The target is an ABM domain-containing protein from Pseudonocardiaceae.

Target sequence: MTTTETGVFRVLLEIDIGDTPPSDFFAAWDRMAATAGRAPGILAQSLNAHTRETGRYFVVSEWDTPEDFRAFSAGEAHEELAKALKALGRTVSMTGMRQVRTSPPADPEERP

Starting minibinder sequence: SLAKIFGFRLKFSGGYPSFLQYFALLIAEQLLERRIREARASGDEERAREAEEALREARSYIERYERAVRERAAAQ

Folding the sequences together gives this model.
């Protein structure tokens, strides 16, 4: 397997939805994803449920550059809304990551 | 209002929400729509009216964010 360094920037957002009904959360994510899908530099996005912890979700997005994500995410921060986010969706963390290695699947002729 | 129902008041001087605030507002929008449906089903018109006011407020911030994204995409 040959790995290569890439510049793809990824954002991992972990969120616990608390008492929010999952269907309401999914609808909110769908609208957010439609908006993000139009943002310059977006490459991919997904919403993922934790396999063992009910109500715990992970959003993964992929961007051409960290600057593209920053432009998409920019806005005035307000402490009161950050508190509301915790009450509504209980965001646990948001982490940026730059891809430094990747490995494609093996050639079909090399698999059993 | 958003403050009455969710315990916060947005204050900003002409900017627009951050991504996390936008996501929270989208969640609030869904919860407010559910609250309106439940209030109407129970005949509680005051509760419905309060939620509708908060929903209008949330949607105004949502639109600011989405417009900013559209404008940046158009400038590309």
């Amino acid at each position: 397997m040959t790995t290569t360094e890439t510049g793809v920037f990824r954002v991992l957002l972990e969120i616990d939805i608390g008492d929010t009904p999952p269907s309401d959360f999914f609808a909110a994510w769908d609208r957010m994803a439609a908006t993000a899908g139009r943002a310059p530099g977006i490459l991919a996005q997904s919403l993922n449920a934790h396999t063992r912890e009910t109500g715990r979700y992970f959003v993964v997005s992929e961007w051409d550059t960290p600057e593209d994500f920053r432009a998409f995410s920019a806005g005035e921060a307000h402490e009161e809304l950050a508190k509301a986010l915790k009450a509504l969706g209980r965001t646990v963390s948001m982490t940026g990551m730059r891809q430094v290695r990747t490995s494609p699947p093996a050639d079909p002729e090399e698999r059993p | 209002s958003l403050a009455k129902i969710f315990g916060f008041r947005l204050k900003f001087s002409g900017g627009y929400p951050s991504f996390l605030q936008y996501f929270a507002l989208l969640i609030a929008e869904q919860l407010l729509e559910r609250r309106i449906r439940e209030a109407r089903a129970s005949g509680d018109e005051e509760r419905a009216r309060e939620a509708e006011e908060a929903l209008r407020e949330a949607r105004s911030y949502i639109e600011r964010y989405e417009r900013a994204v559209r404008e940046r995409a158009a400038a590309q």

Every structure and every effect on binding described here came from computation, not from an experiment.

Round 1 tried L20Y+F23Y, and predicted binding was far weaker. The binder's L20 had rested against the target's L13, L85 and M94; tyrosine left the two leucines and hydrogen-bonded to the backbone of target E76. At binder position 23, tyrosine lost the target's F25 and A28. Both replacements put a hydroxyl into a largely hydrophobic site, a likely cost, though their shares could not be separated.

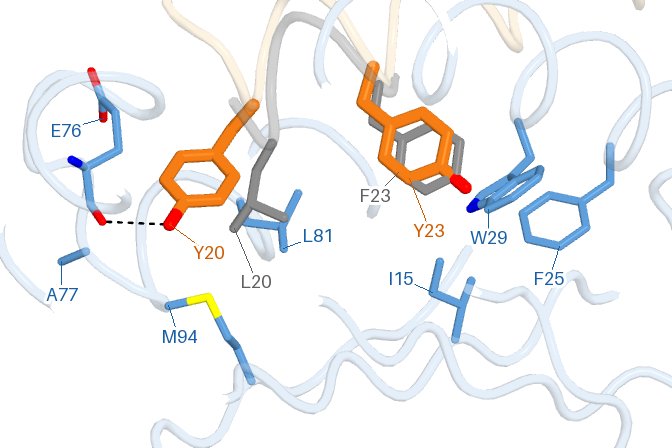
F23Y and L20Y near target I15, W29, E76 and M94, with old side chains in gray, new ones in orange and target residues in blue. In every panel, a dashed line is a polar contact in that particular model; some don't hold up in repeat predictions, and the text doesn't count them.

L10I+Q21E, in round 2, ranked better and became the baseline. Both binder positions stayed in contact with target L81, while the hydrogen bond from position 21 moved from the backbone of target E76 to that of H78. Glutamate is a good acceptor for an exposed backbone NH, which may have helped, although neither replacement was tested alone.

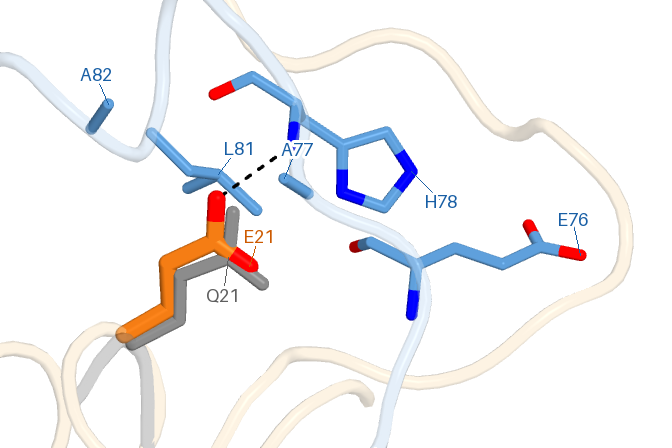
Q21E beside target E76, H78 and L81.

Round 3 combined S18K+Q76I and scored below the baseline. The binder's S18 had only grazed the target loop from S73 to E76, whereas K18 made hydrogen bonds to its backbone. Binder position 76 touched target P40 before and after. Despite the added bonds, the binder's F8 and I10 came away from target L81 and its S13 lost a bond to target E76, which may have outweighed the gain.

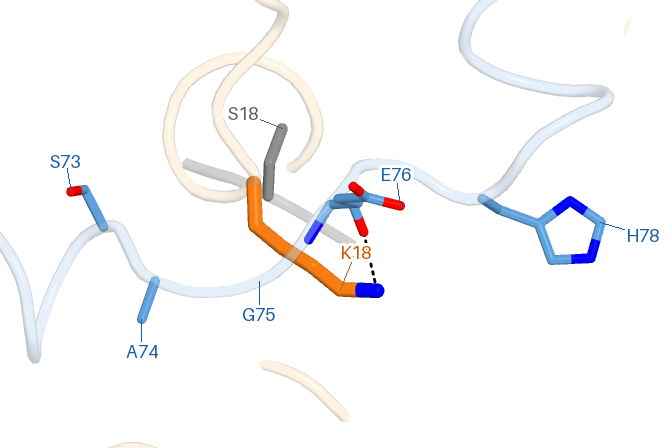
S18K along target S73, G75 and E76.

For F6H+S18T+Y61F+R72A in round 4, the predicted effect was strongly negative. The binder's F6 had covered target L88, but the more polar histidine held no lasting contact, and the binder shifted on the target. A72 gave up the arginine's hydrogen bond to the backbone of target A71 and touched P40 instead. Binder T18 met target G75, and position 61 stayed off the interface. The losses at positions 6 and 72 were the likeliest causes.

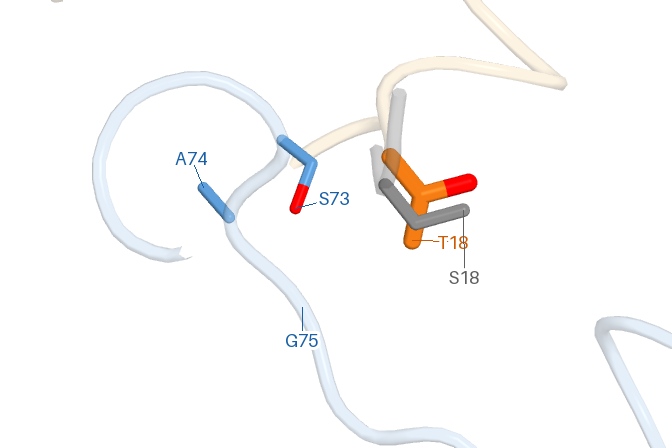
S18T next to target S73, A74 and G75.

Round 5 introduced S13H+Y65Q, which came out behind in the prediction. Histidine preserved the hydrogen bond from binder position 13 to target E76. The larger change was at position 65, where tyrosine had lain against the target's T35 and F72 and bonded to the F72 backbone. Glutamine hardly reached F72, suggesting that this site needed the broad face of a ring.

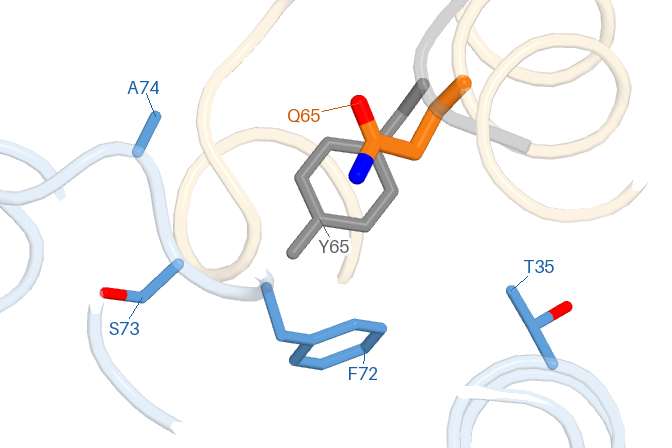
Y65Q near target T35 and F72.

With P17F+E21G, round 6 ranked worse. Binder position 17 only skimmed the target loop, whether as proline or phenylalanine. Glycine at position 21 removed the hydrogen bond to the backbone of target H78 and most of the contact with L81. Exchanging a rigid proline and a helix-friendly glutamate for more flexible residues may also have loosened the start of the binder's second helix.

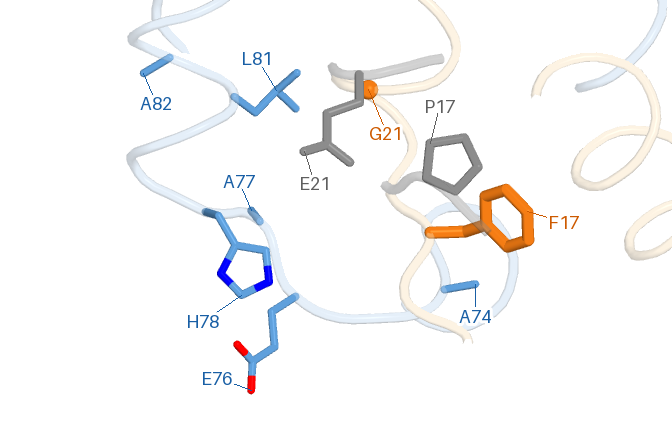
E21G and P17F with target A74, E76, H78 and L81.

In round 7, K11Y+F23Y scored far below the baseline. Binder position 11 traded a faint contact with target H78 for one with K83. As in round 1, Y23 kept the target's L13, I15, W29 and M32 but lost F25 and A28. The same loss with a different partner replacement strengthened the inference that this pocket had no place for a hydroxyl.

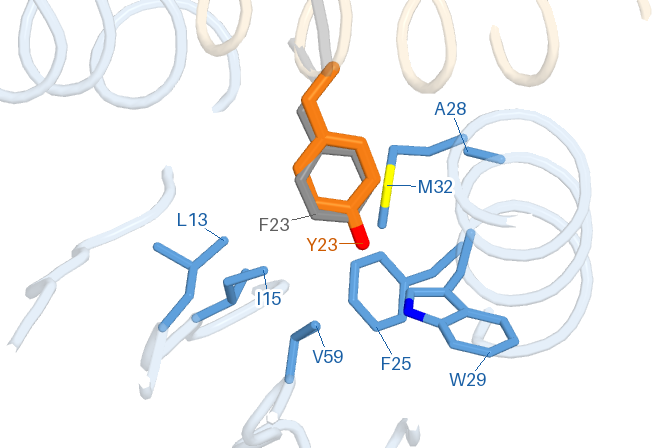
F23Y among target L13, F25, A28, W29 and M32.

Round 8 paired F6H+L26Y, and the design ranked far worse. The binder's Y26 retained the leucine's contacts with target A28, R31 and M32 and added a hydrogen bond to T35. H6, however, scarcely met target L88, and the binder again moved on the target. Both designs containing H6 had shifted, which pointed to F6 as an anchor, though the bulk of Y26 could have contributed.

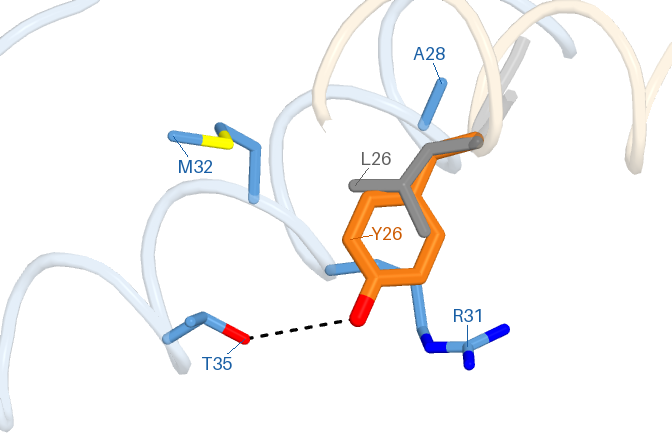
L26Y against target A28, R31, M32 and T35.

A24L+Y65F followed in round 9, came out ahead in the prediction and was carried forward. The binder's A24 had touched only target L85, while leucine reached L88 too, covering more of that hydrophobic stretch of helix. F65 stayed against the target's T35 and F72 without the tyrosine's backbone hydrogen bond. The ring therefore seemed more important than its hydroxyl, although the gain belonged to the pair.

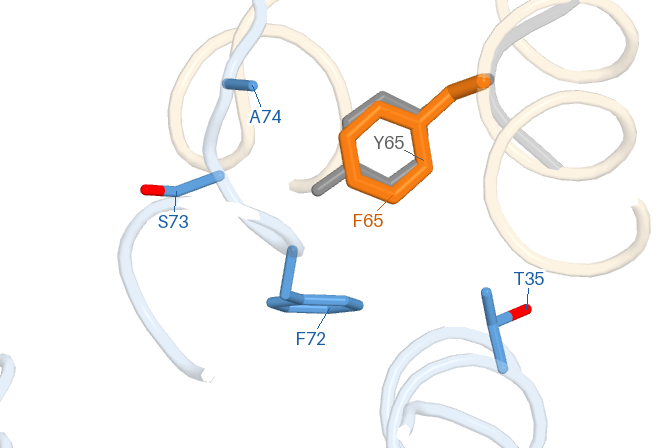
Y65F beside target T35 and F72.

Round 10 made the replacements F8L+R9L+F23I+F65Y, and predicted binding was weaker. Phenylalanine at binder position 23 had contacted the target's L13, F25, A28, W29 and M32; the shorter, branched isoleucine only brushed the pocket. Binder L8 kept target A84 but lost K83, and position 9 moved from target E80 to L81. Y65 regained its bond to the target F72 backbone but left T35. An underfilled pocket at position 23 was the most plausible cause.

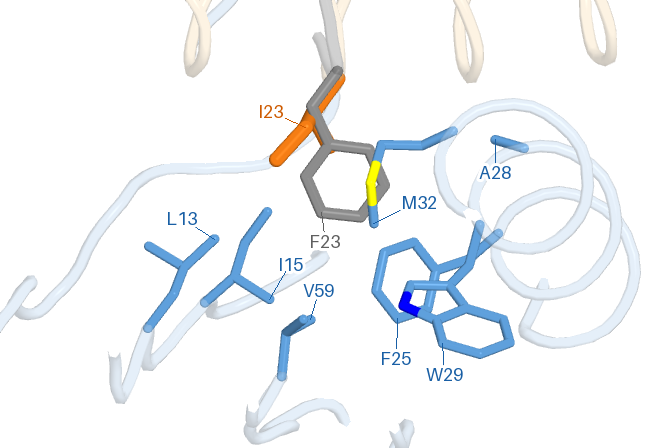
F23I among target L13, I15, W29 and M32.

Round 11, G7E+L24F, scored level with the baseline, which was retained. The binder's G7 had been marginal to the interface, and glutamate found no lasting partner. F24 kept target L85 and exchanged L88 for I15, G89 and R90, while the binder's F6 also lost target L88. There appeared to be room for a ring at position 24, with gains and losses perhaps cancelling.

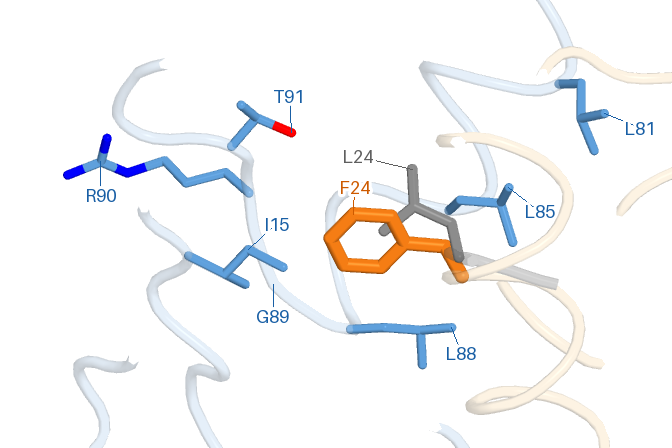
L24F near target I15, L85, L88, G89 and R90.

The predicted effect of I10A+L26M in round 12 was strongly negative. Binder position 10 went from touching target H78 to touching E80. M26 held the target's A28 and R31 but lost M32, and the binder's F19 and F65 lost target M94 and T35, respectively. Leucine's branched tip may have supported this hydrophobic cluster better than flexible methionine, though shortening position 10 could also have mattered.

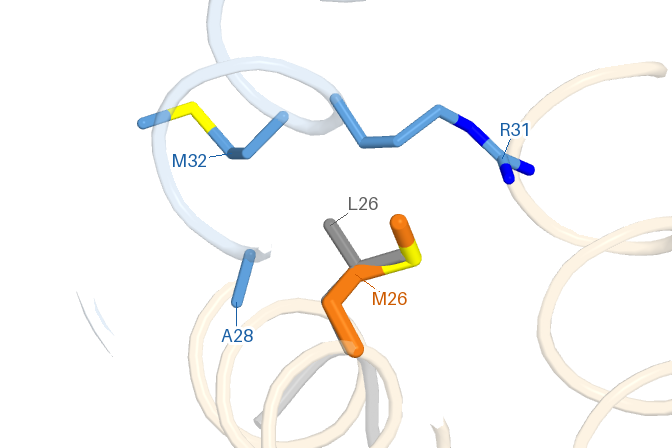
L26M by target A28, R31 and M32.

Round 13 tested K11H+P17R, which ranked worse. The backbone hydrogen bond from binder position 11 to target H78 disappeared, arginine at position 17 reached target A77, and the binder settled in a different position. Proline had made almost no contact itself, so its value may have lain in holding the binder's loop in shape.

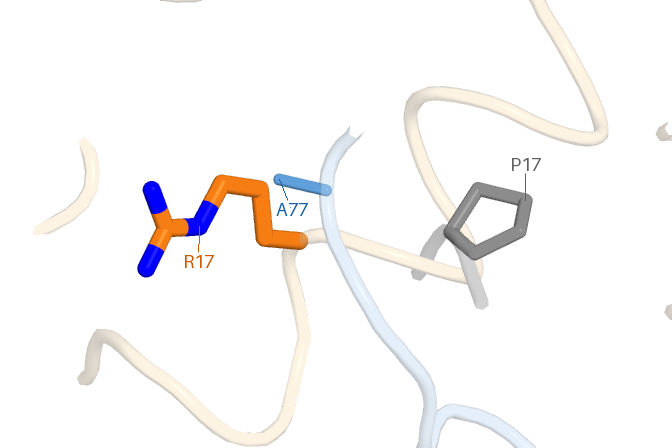
P17R near target A77, with the old binder superimposed on the new pose.

F19Y+L26I, in round 14, came out far behind in the prediction. The binder's Y19 kept the phenylalanine's contacts with target L13, M32, F72, S73 and M94, added F69 and made a backbone bond with S73. Its hydroxyl, however, found no hydrogen-bond partner on the target in these mostly nonpolar surroundings. Binder I26 lost target M32, as methionine had. Either change could have accounted for the drop.

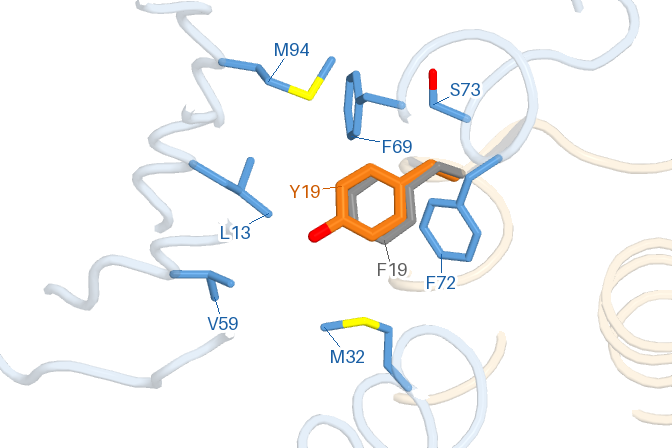
F19Y among target L13, M32, F69, F72 and M94.

In round 15, K11H+Y16R+L31V+A51L scored above the baseline and replaced it. The binder's Y16 had leaned on target A74 and G75. Arginine instead hydrogen-bonded to the target backbone at A71, F72 and A74, and its own backbone paired with E76. Carbonyls at the end of a helix suit a positively charged donor, making R16 a plausible source of the gain. Binder V31 made firmer contact with target L88, and L51 stayed off the interface. H11 kept the bond to target H78, so histidine alone had not dictated that bond's loss in round 13.

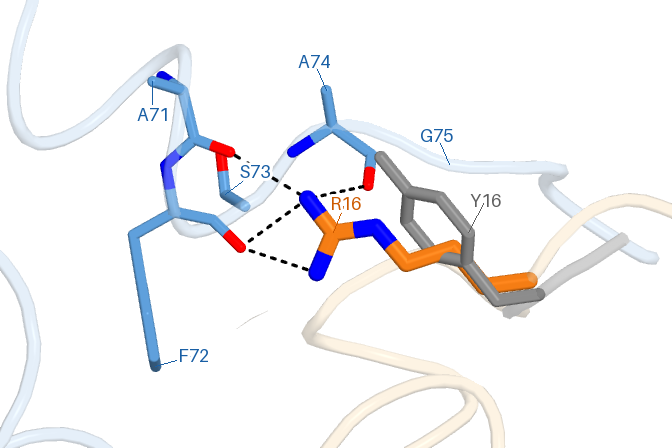
Y16R beside target A71, F72, A74 and G75.

Round 16 brought in H11R+P17F+Q30V+R47Y, with weaker predicted binding. The binder's R11 touched target H78 but lost the backbone hydrogen bond, and V30 kept target D24 and A27 while no longer reaching A28. Binder F17 again only skimmed the target, and position 47 made no lasting contact. Several small losses may have added up, with none isolated.

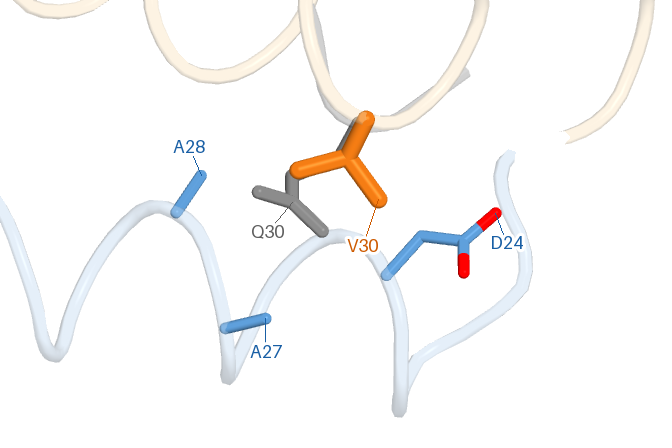
Q30V near target D24, A27 and A28.

P17R+F65M ranked far worse in round 17. Methionine at binder position 65 lost the ring's contacts with target T35 and F72, echoing glutamine in round 5 and suggesting that hydrophobicity alone was not enough. Binder R17 made little contact, and the nearby S13 lost its backbone bond to target E76, consistent with a disturbed loop.

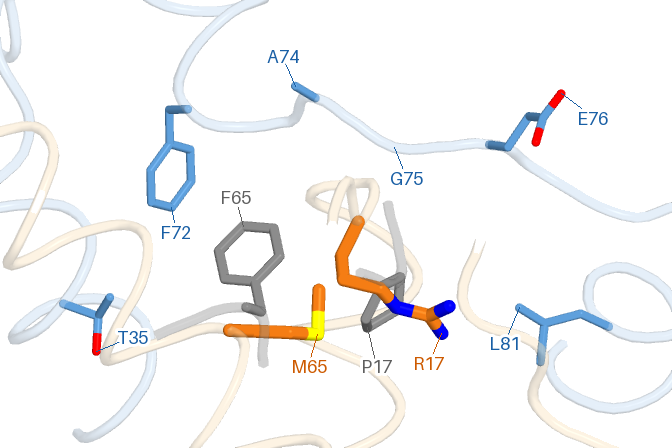
P17R and F65M with target T35, F72, G75 and E76.

In round 18, R16S+L24M scored below the baseline. Serine at binder position 16 was too short to replace the arginine's bonds to the target's A71, F72 and A74, and the backbone bonds from binder positions 13, 16 and 18 to target E76 went too. Binder M24 kept target L85 but lost G89. The result fitted the idea that R16 helped secure the whole loop, though position 24 may have shared the cost.

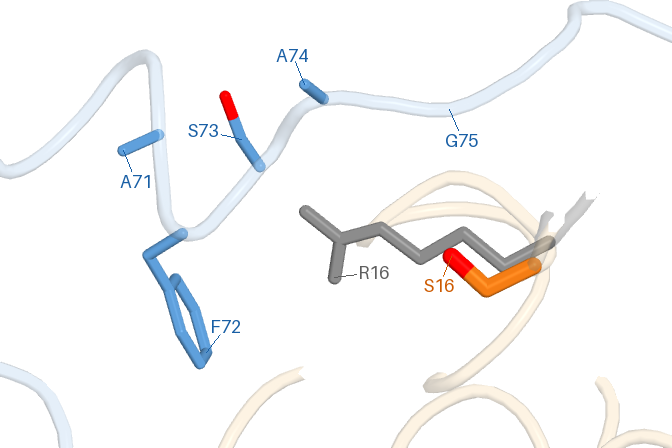
R16S beside target A71, F72 and A74.

The best design was the one from round 15. It carried L10I+K11H+Y16R+Q21E+A24L+L31V+A51L+Y65F, and its predicted binding was far stronger than that of the starting design, with a confidently modelled interface.

Final sequence: SLAKIFGFRIHFSGGRPSFLEYFLLLIAEQVLERRIREARASGDEERARELEEALREARSYIERFERAVRERAAAQ

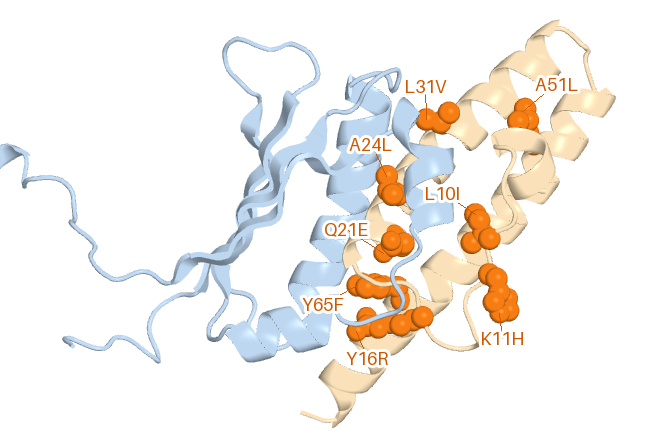
The final complex, with the target in pale blue, the binder in pale orange and side chains that differ from the start as orange spheres.

Because replacements were always tested together, the preferences at single positions remained inferences. The predictions favored a hydrophobic core on the binder's second helix: F19, L20 and F23 against the target surface formed by L13, F25, W29, M32, F72 and M94, with binder L26 over target A28, R31 and M32. Around it they favored binder F6 on target L85 and L88, leucine or possibly phenylalanine at position 24, and an aromatic ring at position 65 against target T35 and F72.

Along the target's backbone from A71 to H78, the favored partners were polar: a long donor such as the binder's R16, an acceptor such as E21, and a loop that retained P17 and paired with target E76 and H78. Salt bridges from binder E29 and E66 to target R31, and from binder R34 to target D24, were present in both the starting and final designs but were never probed. The predictions argued against tyrosine at binder positions 19, 20 and 23, a smaller side chain at 23, histidine at 6, a nonaromatic residue at 65, and the replacements tried for P17 and L26.